Target, a PITH domain-containing protein from Basidiomycota: MSHHHSHTGPCGHAHHHDDDSHVKPNEGDQDLLYSSIDRDRVVALNETVPNSAALTIKTWERRADPEPQVISDADDQLIIHIPFTPSVKLSTFLFRPASQPELTPSVIKLYKNLPPNALNFDDIASLTETSKLESIPTVQDTSQVIGFPLQPVKWSNTDSITLFIESSLGADQSGIQFLGFKGKSSGISREAPTNIVYESAPQLKDHNKVGADSLSSAHSFGH

Starting design, a 63-residue minibinder: MRFSEFRRYSKSFRTKSGRRLYAKILEEGGIVYLRVFDEYSPEVYPFRSKAEAREKLKEIKRQ

Predicted starting complex, target first:
Amino acid sequence: MSHHHSHTGPCGHAHHHDDDSHVKPNEGDQDLLYSSIDRDRVVALNETVPNSAALTIKTWERRADPEPQVISDADDQLIIHIPFTPSVKLSTFLFRPASQPELTPSVIKLYKNLPPNALNFDDIASLTETSKLESIPTVQDTSQVIGFPLQPVKWSNTDSITLFIESSLGADQSGIQFLGFKGKSSGISREAPTNIVYESAPQLKDHNKVGADSLSSAHSFGH
Amino acid sequence: MRFSEFRRYSKSFRTKSGRRLYAKILEEGGIVYLRVFDEYSPEVYPFRSKAEAREKLKEIKRQ
């Protein structure tokens, strides 16, 4: 494990073209966008446990918890669509892979503002990503949440971000324990009902979430 | 349940011959089921483990 010298790079770069090599531990909670993520509207494809990807969006205090986590099901690919309630300007993608090293994503592609009704694995693979991560450290290589700088010119006016985990390090599956973002909120909520729907979401959806076989009985997520 | 609802929860892929298919792995009663379907014809394969189901899926992708 040769990556423990990752603190304090003196580069001074604007981070606008560093999609490949400047992943480093993230040590603070300044500018976290946790409250700007519409966690109830996260959609993921190829999850072993339905809705598990949304549960990896954790508070900073829980960033090291290995559970909940999302694990891919049929192969090592995942699509995770994360909408924001206001428009945001993203500055950092925060990420922690699953504990087993072979589940570590090897390639993650990021797409700005991809519509959710067009999501599928065949079509996303043909789209040009907004940013791409490679050389992702395993959990054994760091005990911290990994921060990947995002280029400001590419990630302004962001209503959603879609993650495409294209491959893992060698397992037939991939896994993620933590997802988060840093940046600035526009202060203008686009879709978030800020009171009744946010706190008392329709009981049929929230109270009837089901496990791995929701496909056989659900006409929506919840039931 | 409509096909579009199953599609939402399933892994899509194309075989080498170009067929678009969808797969979901389910476990019930200690038996693992790989469901593979297109818009017309589902097939179900039983296995003892999820690893075996994934190996079958790789085989199907090569068709």

The site on the target combines the N46, D73–Q77 and D172–Q173 loop segments with the stretch from L119 to D123. The starting binder meets this aspartate-rich surface mainly with its first two strands and second helix. All structures and effects of sequence changes described here are computed, not measured. Every substitution is in the binder, and each round is compared with the current lead, initially the starting design.

Problem: Is Y9S/K11R/F13Y/E55F predicted to improve complementarity with the target?

Solution: No, predicted binding worsens. The binder's K11, on strand 1, packs against the target's N46, A74 and F121, forms a salt bridge with D75 and hydrogen-bonds to Q77. Arginine keeps the charge, but its broader tip may fit poorly. The variant has no reliable pose, and the other substitutions could be responsible, so the starting design stays.

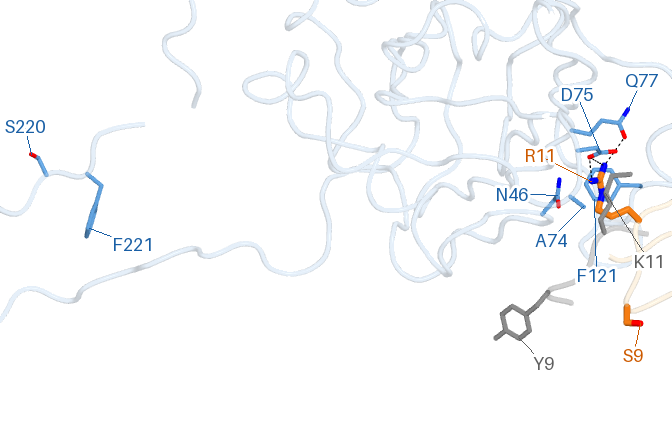
K11R and Y9S near the target's D75, Q77 and F121, with old side chains gray, new ones orange and target residues blue. Dashes in these pictures mark polar contacts in a single prediction; a bond that most other predictions lack is treated as absent in the text.

Problem: Should we expect K24R to boost binding?

Solution: No, expect about the same. On strand 2, either residue pairs with the target's D73 and hydrogen-bonds to the E47 backbone. The pose shifts and arginine also reaches the T48 backbone, without clear benefit. The current lead keeps lysine.

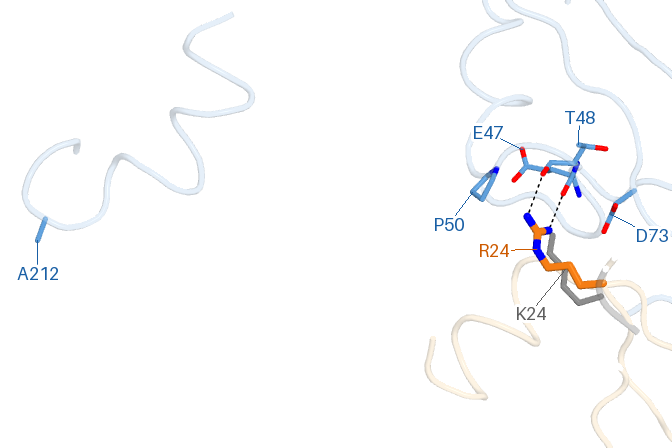
K24R with the target's E47, T48 and D73.

Problem: Is Y9K predicted to be the better binder?

Solution: No, it is predicted worse and is set aside. Y9, in helix 1, has no stable contact with the target, and the variant cannot be placed confidently, so contacts do not explain the decline.

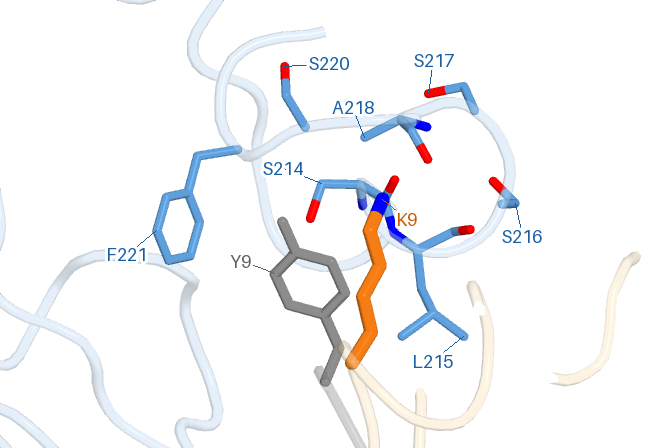
Y9K overlaid on the earlier pose, near the target's S214–A218 and F221.

Problem: Does M1Q improve the modelled fit?

Solution: No, predicted binding worsens, and methionine stays. The binder's N-terminal M1 rests against the target's L215. Polar glutamine may be a poorer partner for leucine, though the variant gives no dependable pose to check.

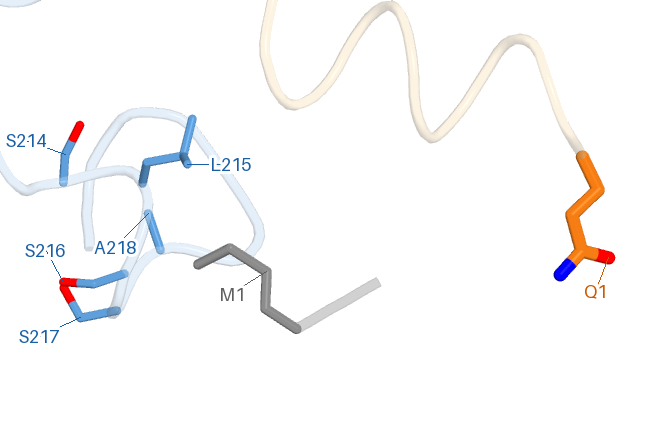
M1Q overlaid on the earlier pose, beside the target's S214–A218.

Problem: Should we expect a boost from Y9R?

Solution: No, expect a decline. The pose is again uncertain, and the current lead stands. Both lysine and arginine fare poorly at this helix position, suggesting that an acidic target does not reward positive charge just anywhere.

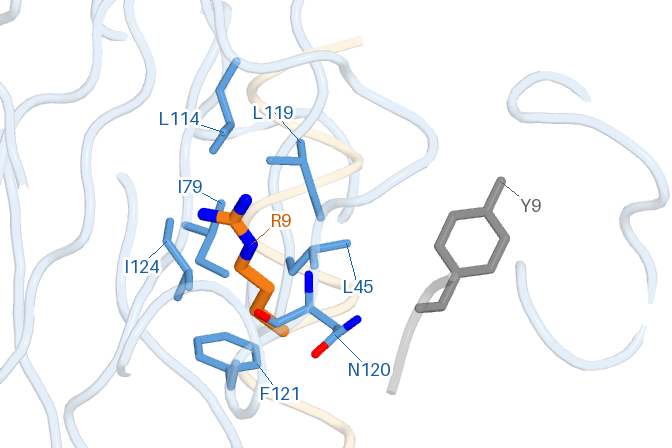
Y9R overlaid on the earlier pose, near the target's L45, L119 and F121.

Problem: Is F13H predicted to bind better?

Solution: No, it is predicted worse and is dropped. F13, on strand 1, only grazes the target's D122, and the variant has no convincing placement. Histidine is more polar, so the binder may need a hydrophobic residue here for its own packing.

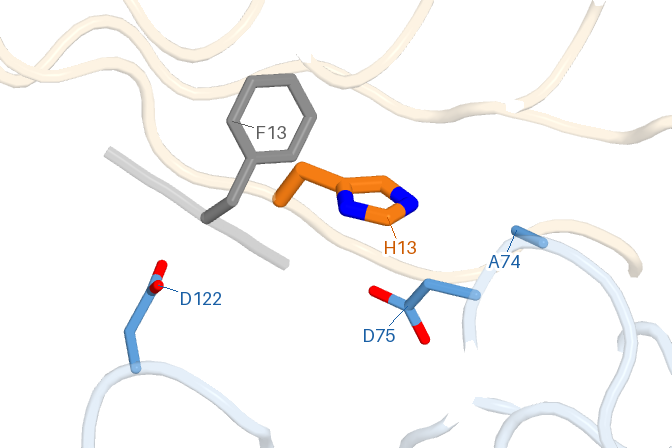
F13H with the target's A74, D75 and D122.

Problem: Is K58N predicted to improve complementarity?

Solution: No, modelled binding worsens, so lysine stays. K58, in helix 2, forms a salt bridge with the target's D172. Shorter, neutral asparagine cannot supply that pairing, a plausible cause, although its pose is unresolved.

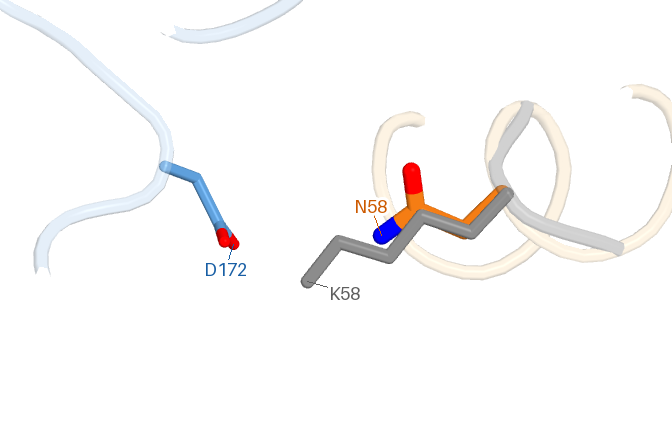
K58N overlaid on the earlier pose, with the target's D172.

Problem: Should we expect K11Q/S12E to boost binding?

Solution: No, expect a decline, with no trustworthy pose. Glutamine removes the charge with which the binder's K11 pairs with D75. Glutamate replaces S12, which hydrogen-bonds to the target's F121 backbone, and brings negative charge near D122. Either could hurt, and neither is kept.

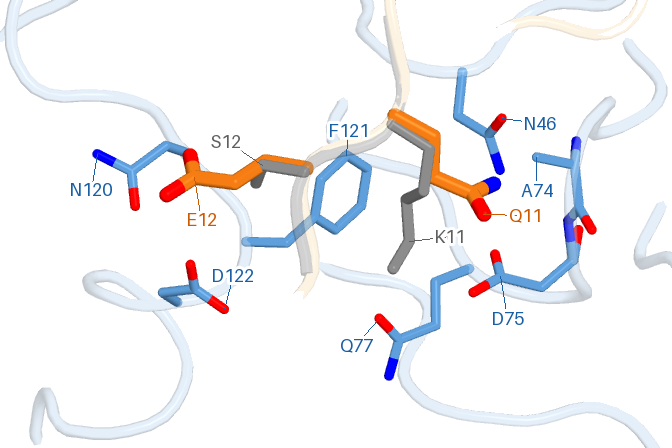
K11Q/S12E overlaid on the earlier pose, with the target's D75, Q77, F121 and D122.

Problem: Is S4E/Y9V/S41R/P42I predicted to be the better binder?

Solution: Yes, it is predicted better and becomes the current lead. Positions 4 and 9 lie in helix 1, 41 in a loop and 42 in strand 4. None holds a steady target contact before or after. The pose shifts, so the effect may be indirect, and no single substitution can take the credit.

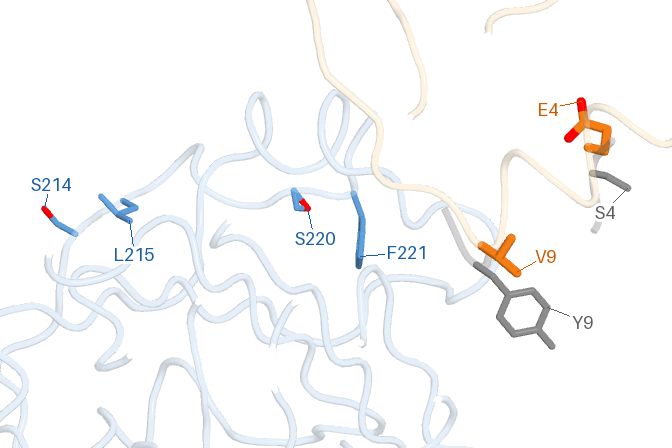
Y9V and S4E near the target's S214, L215, S220 and F221.

Problem: Does R8A improve the predicted fit?

Solution: No, predicted binding worsens, and arginine stays. In the current lead, R8 of helix 1 just brushes the target's L45, and the variant has no reliable pose. So light a contact explains little, though losing positive charge near an acidic surface may matter.

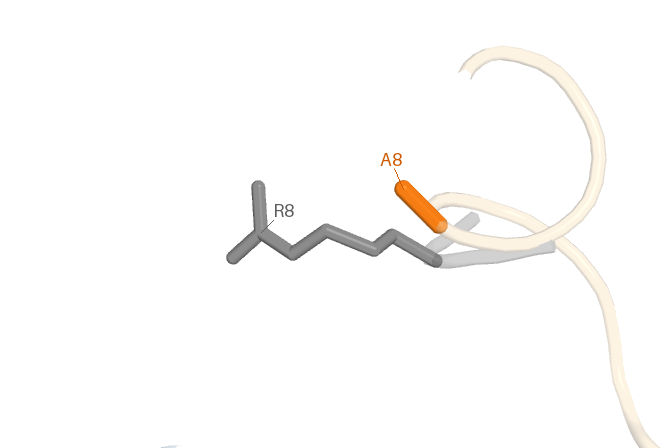
R8A overlaid on the earlier pose, with no target residue close enough to draw.

Problem: Should we expect F13Y/Y22R to boost binding?

Solution: No, expect a steep decline. The binder's F13 skims D122, while Y22, on strand 2, has no lasting target contact. Both substitutions make strand positions more polar, which might disturb the binder's own packing. The pose is uncertain, their effects cannot be separated, and both are discarded.

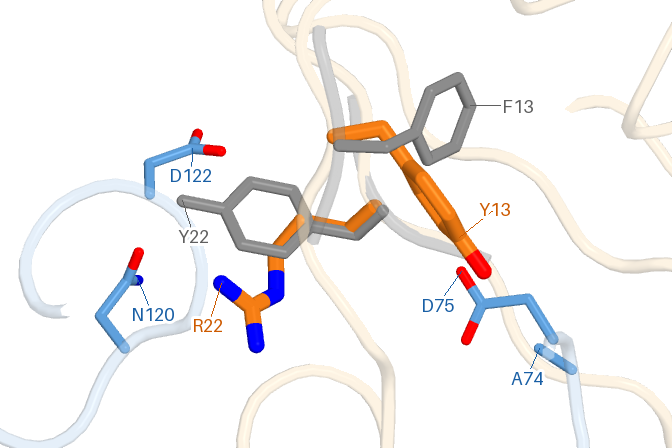
F13Y/Y22R overlaid on the earlier pose, near the target's A74, D75, N120 and D122.

Problem: Is Y22V/V44D predicted to bind better?

Solution: Yes, it is predicted far better and becomes the current lead. Neither position, on strands 2 and 4, steadily touches the target before or after, but the pose shifts. The binder's R7 now packs against and hydrogen-bonds to N120 and forms a salt bridge with D122. Meanwhile K11 stops packing on Q77, though their hydrogen bond remains, and the binder's R20 and K58 lose their bridges to D123 and D172. The pair seems to act by reseating the binder.

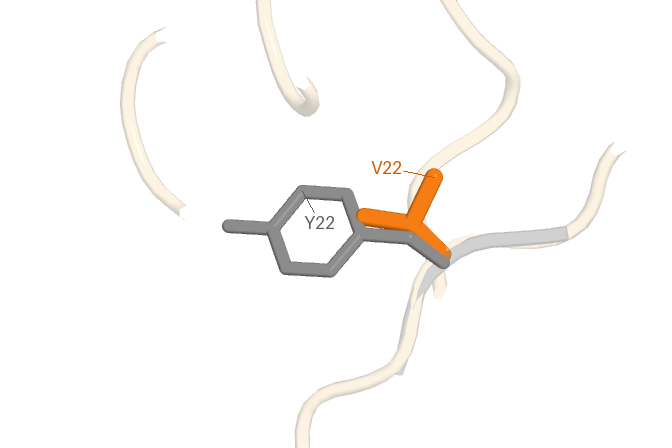
Y22V with the old binder overlaid on the new pose and no target residue close enough to draw.

Problem: Is R2W/K11W/R14Y/K50S predicted to improve complementarity?

Solution: No, predicted binding worsens sharply, and the current lead stands. Tryptophan can form no salt bridge with the target's D75 and may crowd the spot K11 occupies. The binder's R14 lightly touches D122, K50 grazes T48 and D73, and R2 has no steady contact. Every substitution removes a positive charge, which may also contribute, but no confident pose emerges to tell the causes apart.

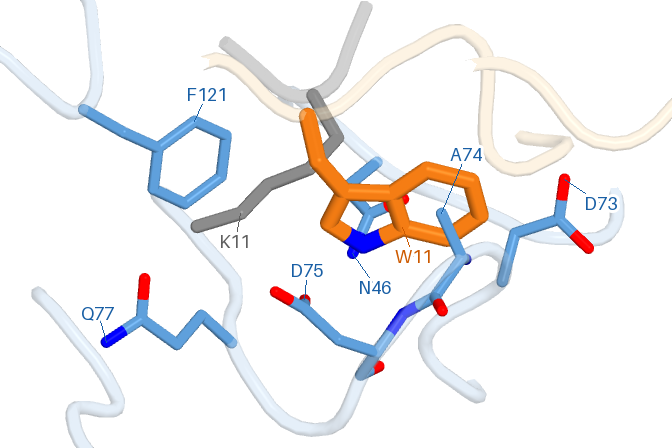
K11W overlaid on the earlier pose, among the target's N46, A74, D75, Q77 and F121.

Problem: Should we expect a boost from E43T?

Solution: No, expect a decline, so glutamate stays. Neither residue at this strand 4 position makes a stable target contact. However, the pose shifts and the binder's R7 loses a salt bridge it has with D123 in the current lead, which may account for the drop.

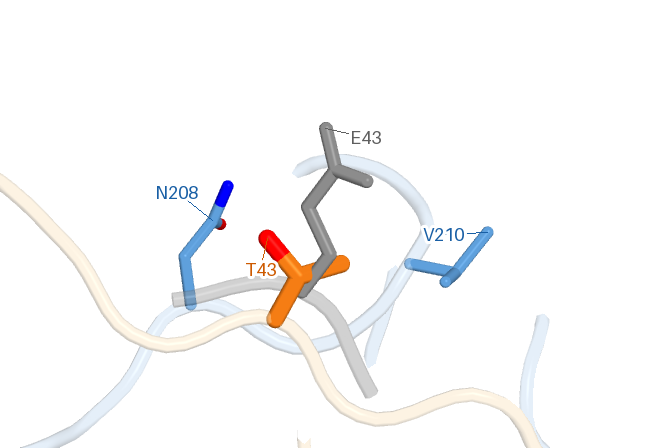
E43T with the old binder overlaid on the new pose, near the target's N208 and V210.

Problem: Is F13I predicted to be the better binder?

Solution: Yes, it is predicted better and becomes the current lead. Isoleucine touches the target's D122 as lightly as phenylalanine does, but the binder's neighboring R14 gains a salt bridge with that aspartate. Isoleucine is hydrophobic and favors strands, so it may steady this segment in a way that histidine, and perhaps tyrosine, does not.

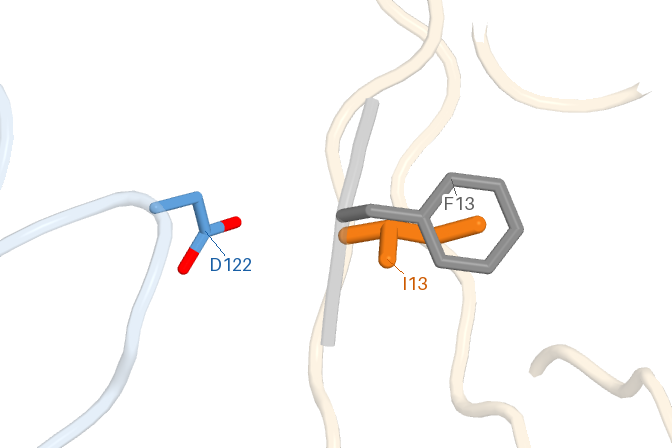
F13I with the target's D122.

Problem: Does S10M improve the modelled fit?

Solution: Yes, predicted binding improves, and the substitution is kept. This loop position, just before K11, makes only glancing contact with the target's L45 and F121 in both versions. Methionine is a reasonable match for those nonpolar residues, but the contacts do not show why it helps.

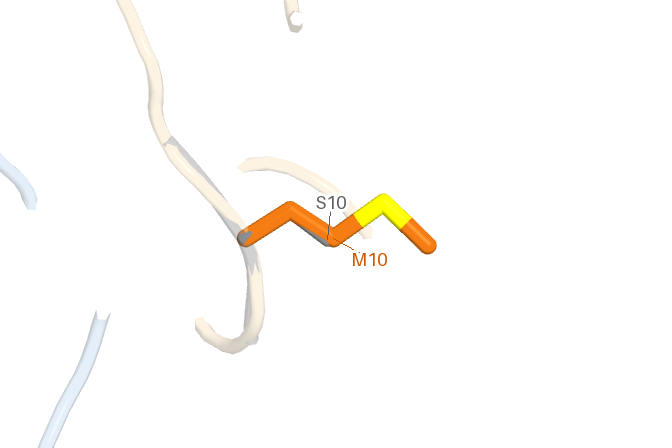
S10M, with no target residue close enough to draw.

The best design overall carries S4E/Y9V/S10M/F13I/Y22V/S41R/P42I/V44D and is predicted to bind far better than the start, with a confidently modelled interface: MRFEEFRRVMKSIRTKSGRRLVAKILEEGGIVYLRVFDEYRIEDYPFRSKAEAREKLKEIKRQ

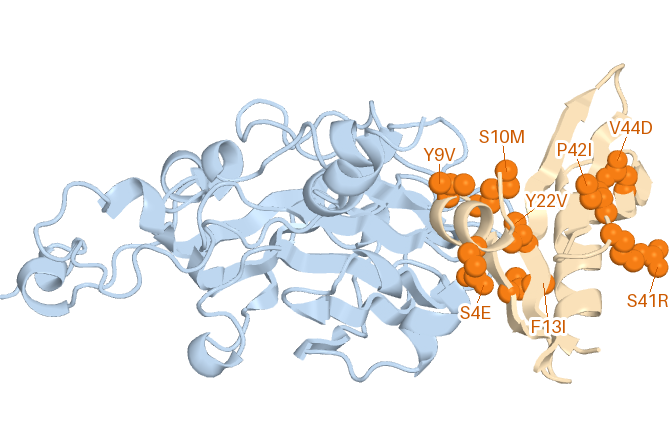
The final complex, with the target pale blue, the binder pale orange and side chains that differ from the start as orange spheres.

For this target, the predictions favor long, positively charged side chains placed to meet its aspartates. The binder's K11 pairs with D75, hydrogen-bonds to Q77 and packs among N46, A74 and F121. R7 engages N120, D122 and D123, while R14 ends up packed against D122. From helix 2, R54 pairs with D172 and hydrogen-bonds to the D73 backbone, and K61 pairs with D75. The small, polar S12 bonds to the F121 backbone, and hydrophobic I25 and L57 cover A74.

Around those contacts, the predictions favor isoleucine at 13, methionine at 10 and the jointly introduced substitutions that shift the pose from outside the interface. They disfavor positive charge at 9, more polar rings at 13, and the substitutions R8A and E43T, along with M1Q and K58N in the starting pose. Every variant replacing K11 also fares worse, although always alongside other substitutions, so keeping that lysine is the cautious choice.